Designing a minibinder against a GHKL domain protein

The binder covers the exposed edge of a β-sheet, and part of a neighbouring helix, on a GHKL domain-containing protein from Aminicella lysinilytica. All structures and binding outcomes here are computed estimates, and none has been measured.

Target sequence: MKRGEYQKCREYLESLCVDTEAVNSLIPISDMAIAALINNYREMCLKKRIPLELDIEDNMSGIVCTVYEANKIIGNLLQNAYDEASLQPGGSTAYGIRLNIFKRSGMTTIRISNKVTDVSKIVEICEFGHSGKSGHDGIGLNNIMQIVDRHGGVFYWEIKEKNIINFIVKIPNRVE

Starting binder: MSKNEEFFKKAKEIVRKAKKGEKVEKYSKKDAKRMIKLIEAILEPDGDSLSFNGLTKEDLEIAKKVLKKQL

Backbone model:
């Protein structure tokens, strides 16, 4: 085996080991399926040079919704942010996507932040799209709405600055 | 309409009436407590946001104040 072929083989094997360790260790969420979902978006963002900032203060073990429901919430929020961030200029100085997960006052909060070109247009789509008036749910909000209704949570968006929008889901924690 | 959408619709109506000095609909104690809990949850993180589904921080404080008086 030539030296160059050995090195490429070694680099491939090391890549597999890093991916395994990333799935097992880097996301402080108790459920492996949720952690793997977040890691998939981390990899997708890396390939597109979209900064993804993760600030995970709670492992989500106390949330009253199921793992399936939590995956639907996080997946829909991440996909929407990824699609929008893909339309923005990339690079290390771009706003990118920020995911925050924390527990406060008996609720687990999942917040996703991204920059948008036109905040008014995004808000209009959110209100119109989840009502079904456009003929399809373009950003997956109906799934989130059903889950929050089932568990007494809340879903909303907030405008931090002129062109930055947060999407927020708050779900109650189990009572001890 | 979802309960989430209904909550924001009710909050907007409370604020509209309060700002005009109109009488706000009386809610059951259960509904008022639930809406207050959701408003407090929305306001908990910080106060820097420009709006929350078209409501400002001041709007949500008004709605909370009105609902607390009904208890």

Residues numbered above 100 belong to the target, and the others to the binder. Each design is made from, and compared with, the best one so far, called the template.

Q: Binder strand residue S51 pairs backbone to backbone with target I159. Does S51Q bring stronger predicted binding?

A: No, it about matches the template. Glutamine keeps the pairing and adds packing on I159, while L50 loses touch with E161. A backbone bond needs no particular side chain, which may explain the tolerance.

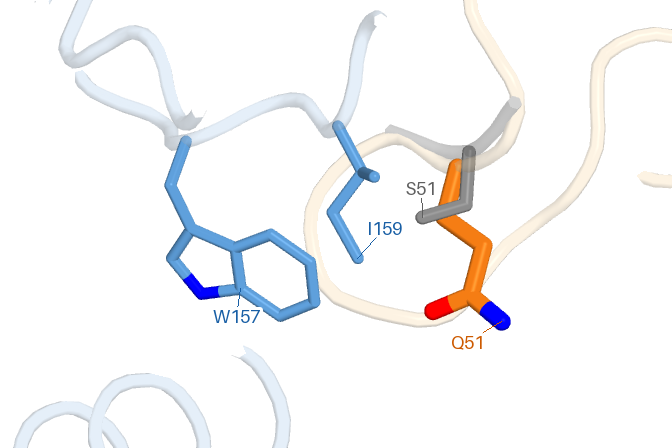
S51Q near target W157 and I159, with the old side chain gray, the new one orange and target residues blue. These views use one predicted model apiece and draw its polar contacts as dashes; a bond that most other predictions lack is treated as absent in the text.

Q: D46, in a binder loop, forms a salt bridge with target K160. What happens to predicted binding with D46E?

A: It likely stays put. The longer glutamate makes no steady target contact, so this bridge seems dispensable.

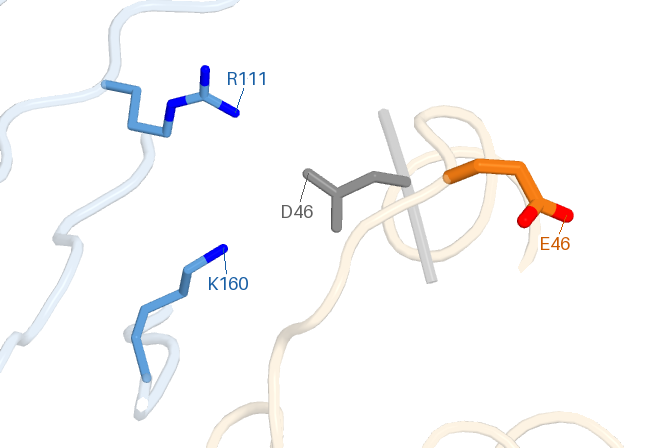
D46E with target R111 and K160.

Q: S51 meets target I159 through its backbone. After S51Y, how well is the binder expected to bind?

A: Probably about as well as before. Tyrosine only grazes W157, E158 and I159, and L50 loses its packing, while A41 gains contact with M107. The contacts do not explain why these losses cost so little.

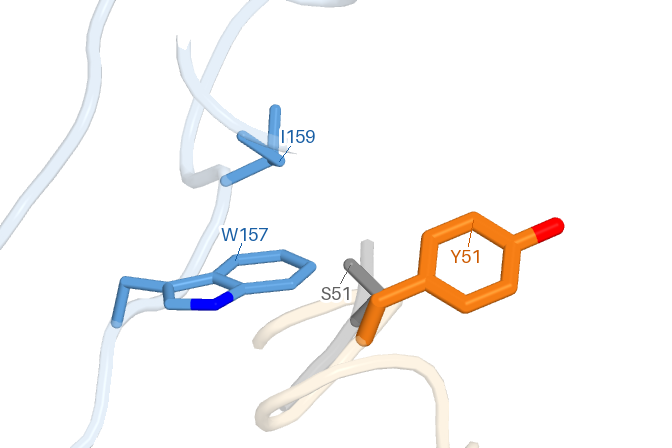
S51Y with target W157 and I159.

Q: N53, just past the binder strand, rests on target Y156 and W157 and hydrogen-bonds to the W157 backbone. Judge N53H: does predicted binding drop?

A: No, it holds steady. Histidine keeps the packing and backbone pairing and also hydrogen-bonds to W157, so it seems a fair polar stand-in, although F52 slips off Y156.

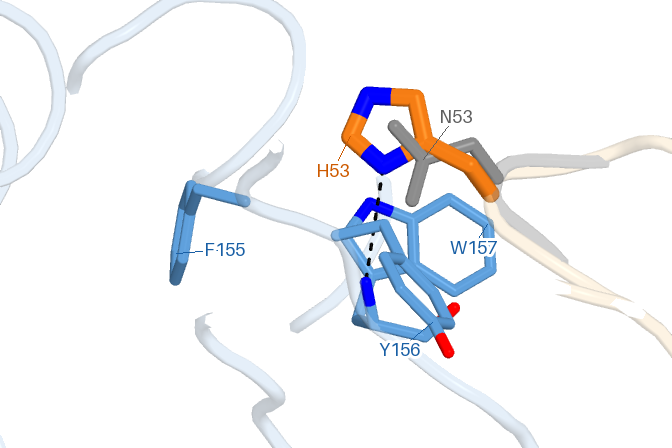
N53H with target F155, Y156 and W157.

Q: Binder loop residue E44 lies against target R104 and hydrogen-bonds to S105. Does E44D make a better or a worse binder in the prediction?

A: A better one, and it becomes the template. Aspartate keeps these contacts and adds a salt bridge with R104, perhaps because the shorter side chain places its charge more suitably.

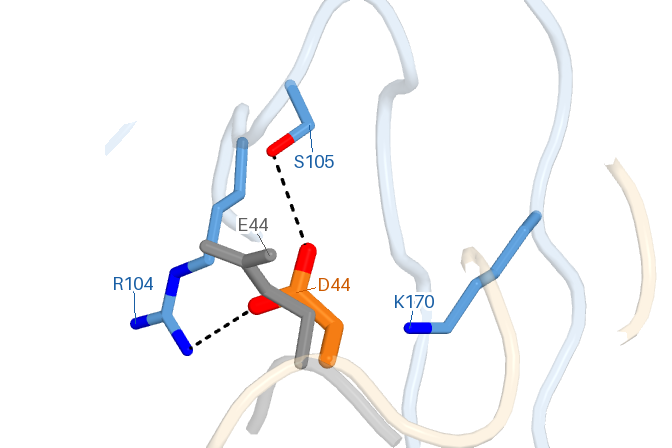
E44D with target R104, S105 and K170.

Q: E5, in the first binder helix, touches target M145 and hydrogen-bonds to H130, while strand residue F52 lies on Y156 and E158. Does E5Q+F52Y strengthen predicted binding?

A: Yes, and both substitutions join the template. Q5 keeps only M145, Y52 packs as phenylalanine did, and binder K12 gains a salt bridge with E127. Removing a charge beside methionine or adding a hydroxyl near glutamate could help, but neither can be credited alone.

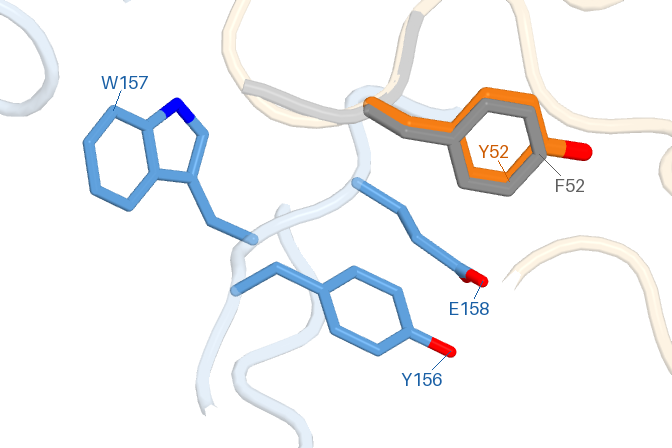
F52Y with target Y156, W157 and E158.

Q: Binder S51 still pairs with target I159. What does S51D do to predicted binding?

A: It likely goes down. Aspartate keeps the pairing and packs on W157 and I159, so lost contacts do not explain this. Since neutral glutamine and tyrosine are tolerated, a charge against these hydrophobic residues may be the cost.

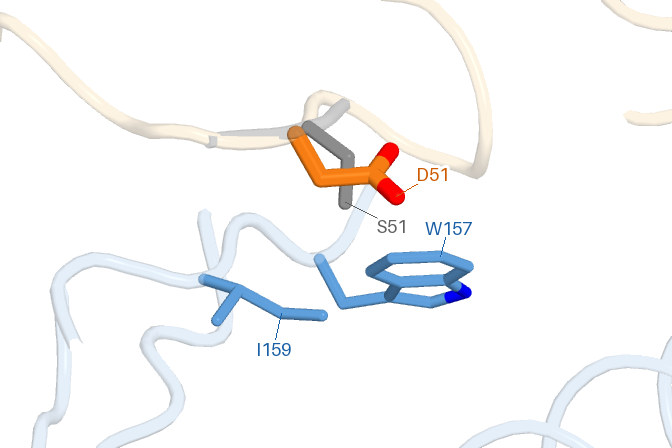
S51D with target W157 and I159.

Q: Binder loop residue G47 has no lasting contact with the target. After G47A, how well is the binder expected to bind?

A: Probably about as well as before. Alanine makes no steady contact either, and the loop apparently has room for its methyl group.

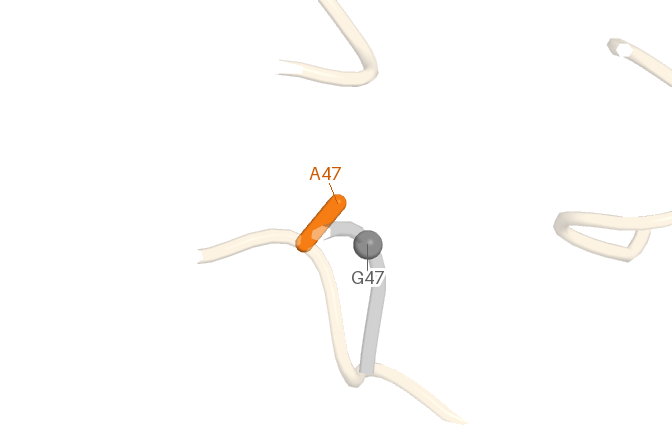
G47A, with no target residue close enough to draw.

Q: Binder helix residue Q5 touches target M145, and loop residue S49 packs against and hydrogen-bonds to E158. Judge Q5N+S49M: does predicted binding drop?

A: Yes, steeply. N5 still touches M145, while M49 lies across E158 and K160 without the hydrogen bond. Methionine may crowd the approach to the binder strand, though Q5N could share the blame.

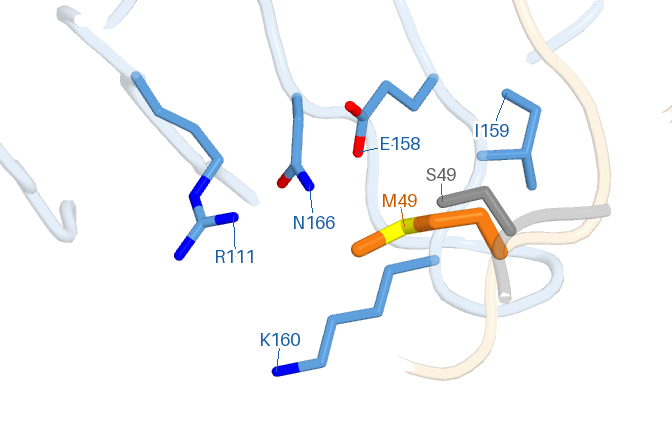
S49M with target R111, E158, I159, K160 and N166.

Q: Binder S49 is hydrogen-bonded to target E158. Does S49K alone make a better or a worse binder in the prediction?

A: A far worse one. Lysine packs on E158 but brings its positive charge close to R111. Both repulsion and bulk may count against it.

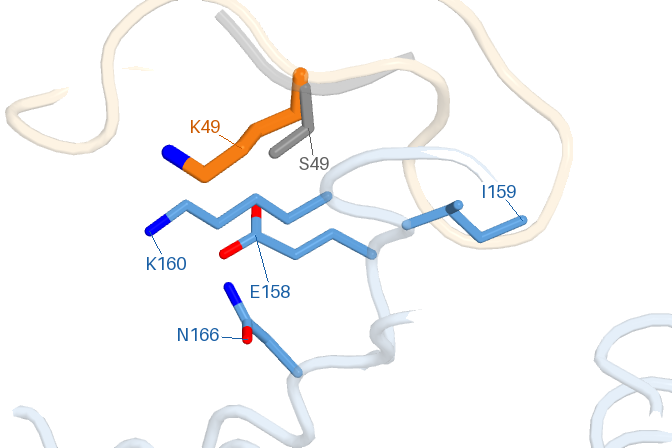
S49K with target E158, I159, K160 and N166.

Q: Next to binder S49 and its partner E158, strand residue L50 pairs with the target I159 backbone and lies along K160 and E161. Does S49K+L50E strengthen predicted binding?

A: No, it weakens greatly. K49 now forms a salt bridge with E158, and E50 packs on I159 and K160, but positions 50 and 51 both lose their backbone bonds to I159. The bridge seems unable to make up for disrupted strand pairing.

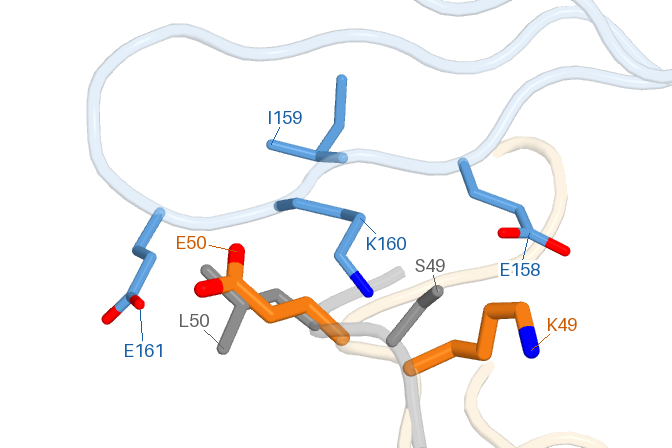
S49K+L50E with target E158, I159, K160 and E161.

Q: Binder N53 sits against target Y156 and bonds to the W157 backbone. What happens to predicted binding with N53E?

A: It likely falls a long way. Glutamate keeps the backbone pairing but hydrogen-bonds to H130 in place of W157, probably because it has no donor to offer a backbone carbonyl. The first binder helix also loses the S2–M145, N4–V148 and K12–E127 contacts.

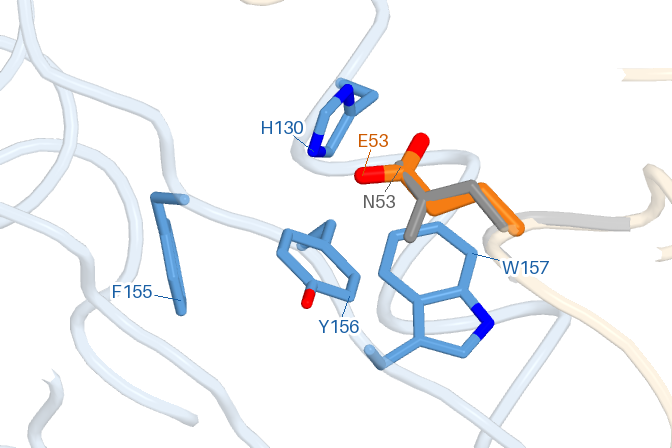
N53E with target H130, F155, Y156 and W157.

Q: N4, in the first binder helix, packs on target V148 and F155 and hydrogen-bonds to D149 and the F155 backbone. After N4L, how well is the binder expected to bind?

A: Probably far less well. Leucine packs on M145, V148 and V154, but the hydrogen bonds vanish and binder F8 leaves V154. Hydrophobic contact seems a poor replacement for an amide that satisfies the sheet's exposed backbone.

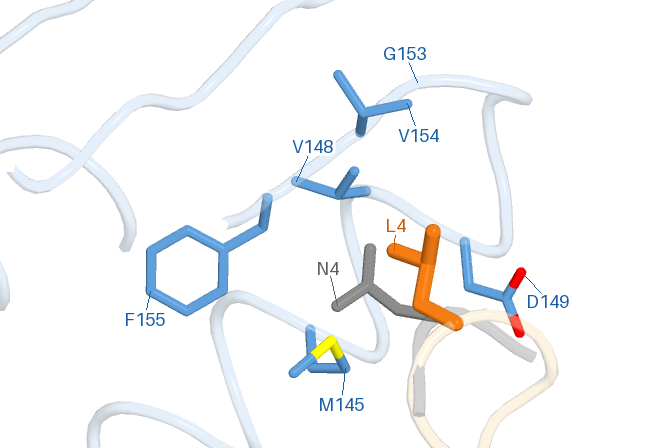
N4L with target M145, V148, D149, G153, V154 and F155.

Q: The hydroxyl of binder S49 hydrogen-bonds to target E158. Judge S49A: does predicted binding drop?

A: No, it climbs, and S49A enters the template. Alanine still packs on E158, and binder D48 settles against K160 while D44 leaves R104. Given the results with lysine and methionine, small size seems to matter more here than the hydrogen bond.

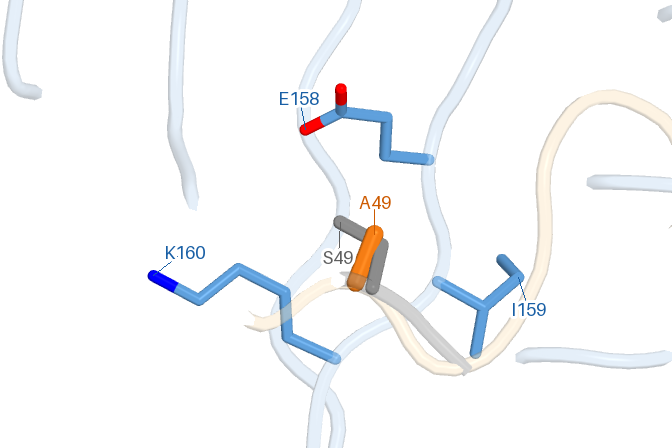
S49A with target E158, I159 and K160.

Q: Binder strand residue Y52 spans target Y156 and E158. Does Y52V make a better or a worse binder in the prediction?

A: A worse one. Valine reaches only Y156, and D48 loses its packing on K160. Although valine suits strands, it is probably too short to cover what an aromatic ring does.

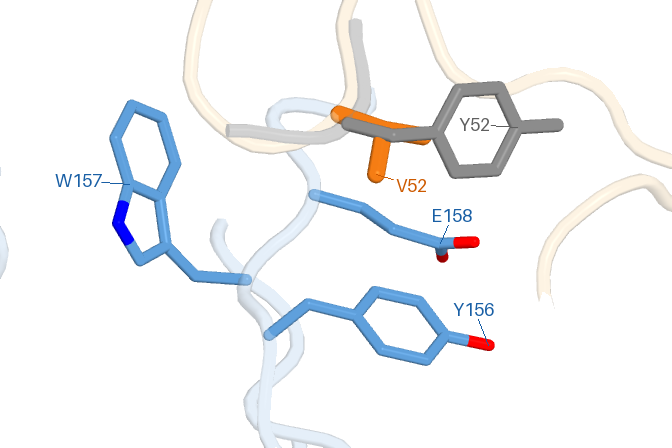
Y52V with target Y156, W157 and E158.

Q: Binder L50 pairs with target I159 and touches K160 and E161, while N53 bonds to W157 and rests on Y156. Does L50Q+N53S strengthen predicted binding?

A: No, it weakens. The backbone bonds survive, but Q50 loses E161, S53 loses Y156 and D48 comes off K160, even as A41 and D44 regain contacts. Thinner packing along the strand may be responsible, and the substitutions' effects cannot be separated.

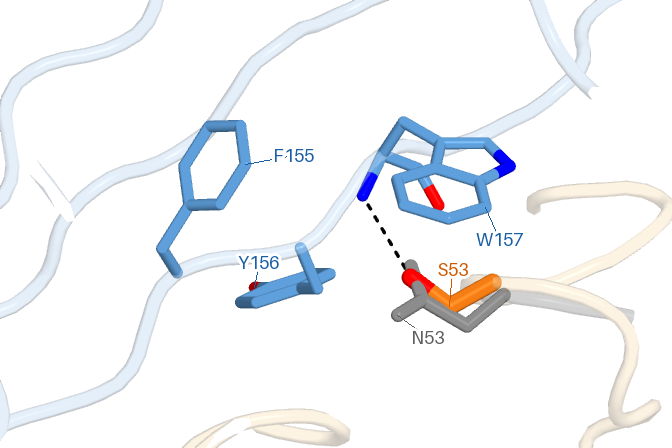
N53S with target F155, Y156 and W157.

Q: I42, in the second binder helix, packs on target V154 and Y156. What happens to predicted binding with I42E?

A: It likely falls sharply. Glutamate keeps V154 and gains a backbone bond to K170 but loses Y156, while binder N4 and F8 also shed contacts. A charge in this hydrophobic patch probably unsettles both helices.

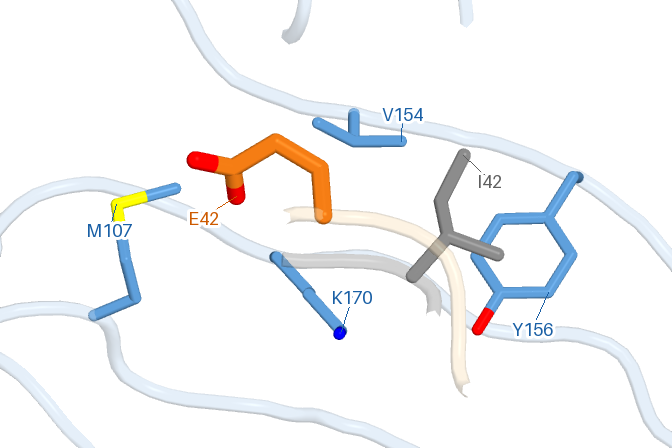
I42E with target M107, V154, Y156 and K170.

The best design carries E5Q+E44D+S49A+F52Y. It has a confidently modelled interface and is predicted to bind far better than the starting binder.

Final binder: MSKNQEFFKKAKEIVRKAKKGEKVEKYSKKDAKRMIKLIEAILDPDGDALSYNGLTKEDLEIAKKVLKKQL

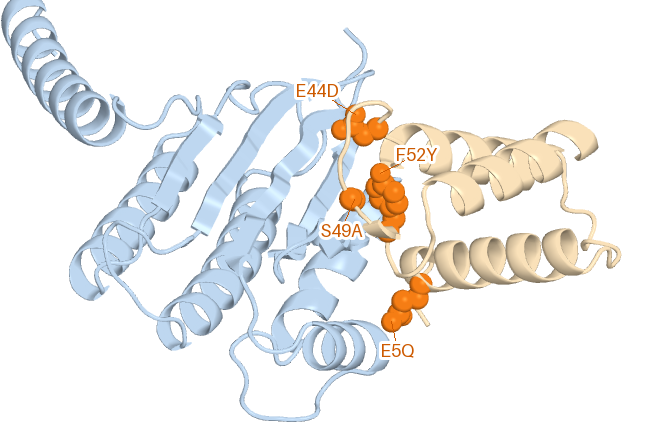
The final complex, with the target pale blue, the binder pale orange and side chains that differ from the start as orange spheres.

The predictions favor a binder that extends the target's sheet, with L50 and S51 pairing with I159, and N53 with W157. Position 53 suits a neutral hydrogen-bond donor such as asparagine or histidine, and position 4 an asparagine that bonds to the F155 backbone. Target V154 and Y156 call for hydrophobic cover from F8, I42 and an aromatic ring at 52. Position 49 does best small, and leucine remains the choice at 50.

Around this core, the final model has Q5 on M145 and salt bridges from K12 to E127 and from D48 to K160. Aspartate is favored at 44, although its contact with R104 does not persist. Positions 46 and 47 tolerate modest changes, and 51 accepts varied neutral side chains. The predictions argue against acidic residues at 42, 51 and 53, long side chains at 49, leucine at 4 and valine at 52.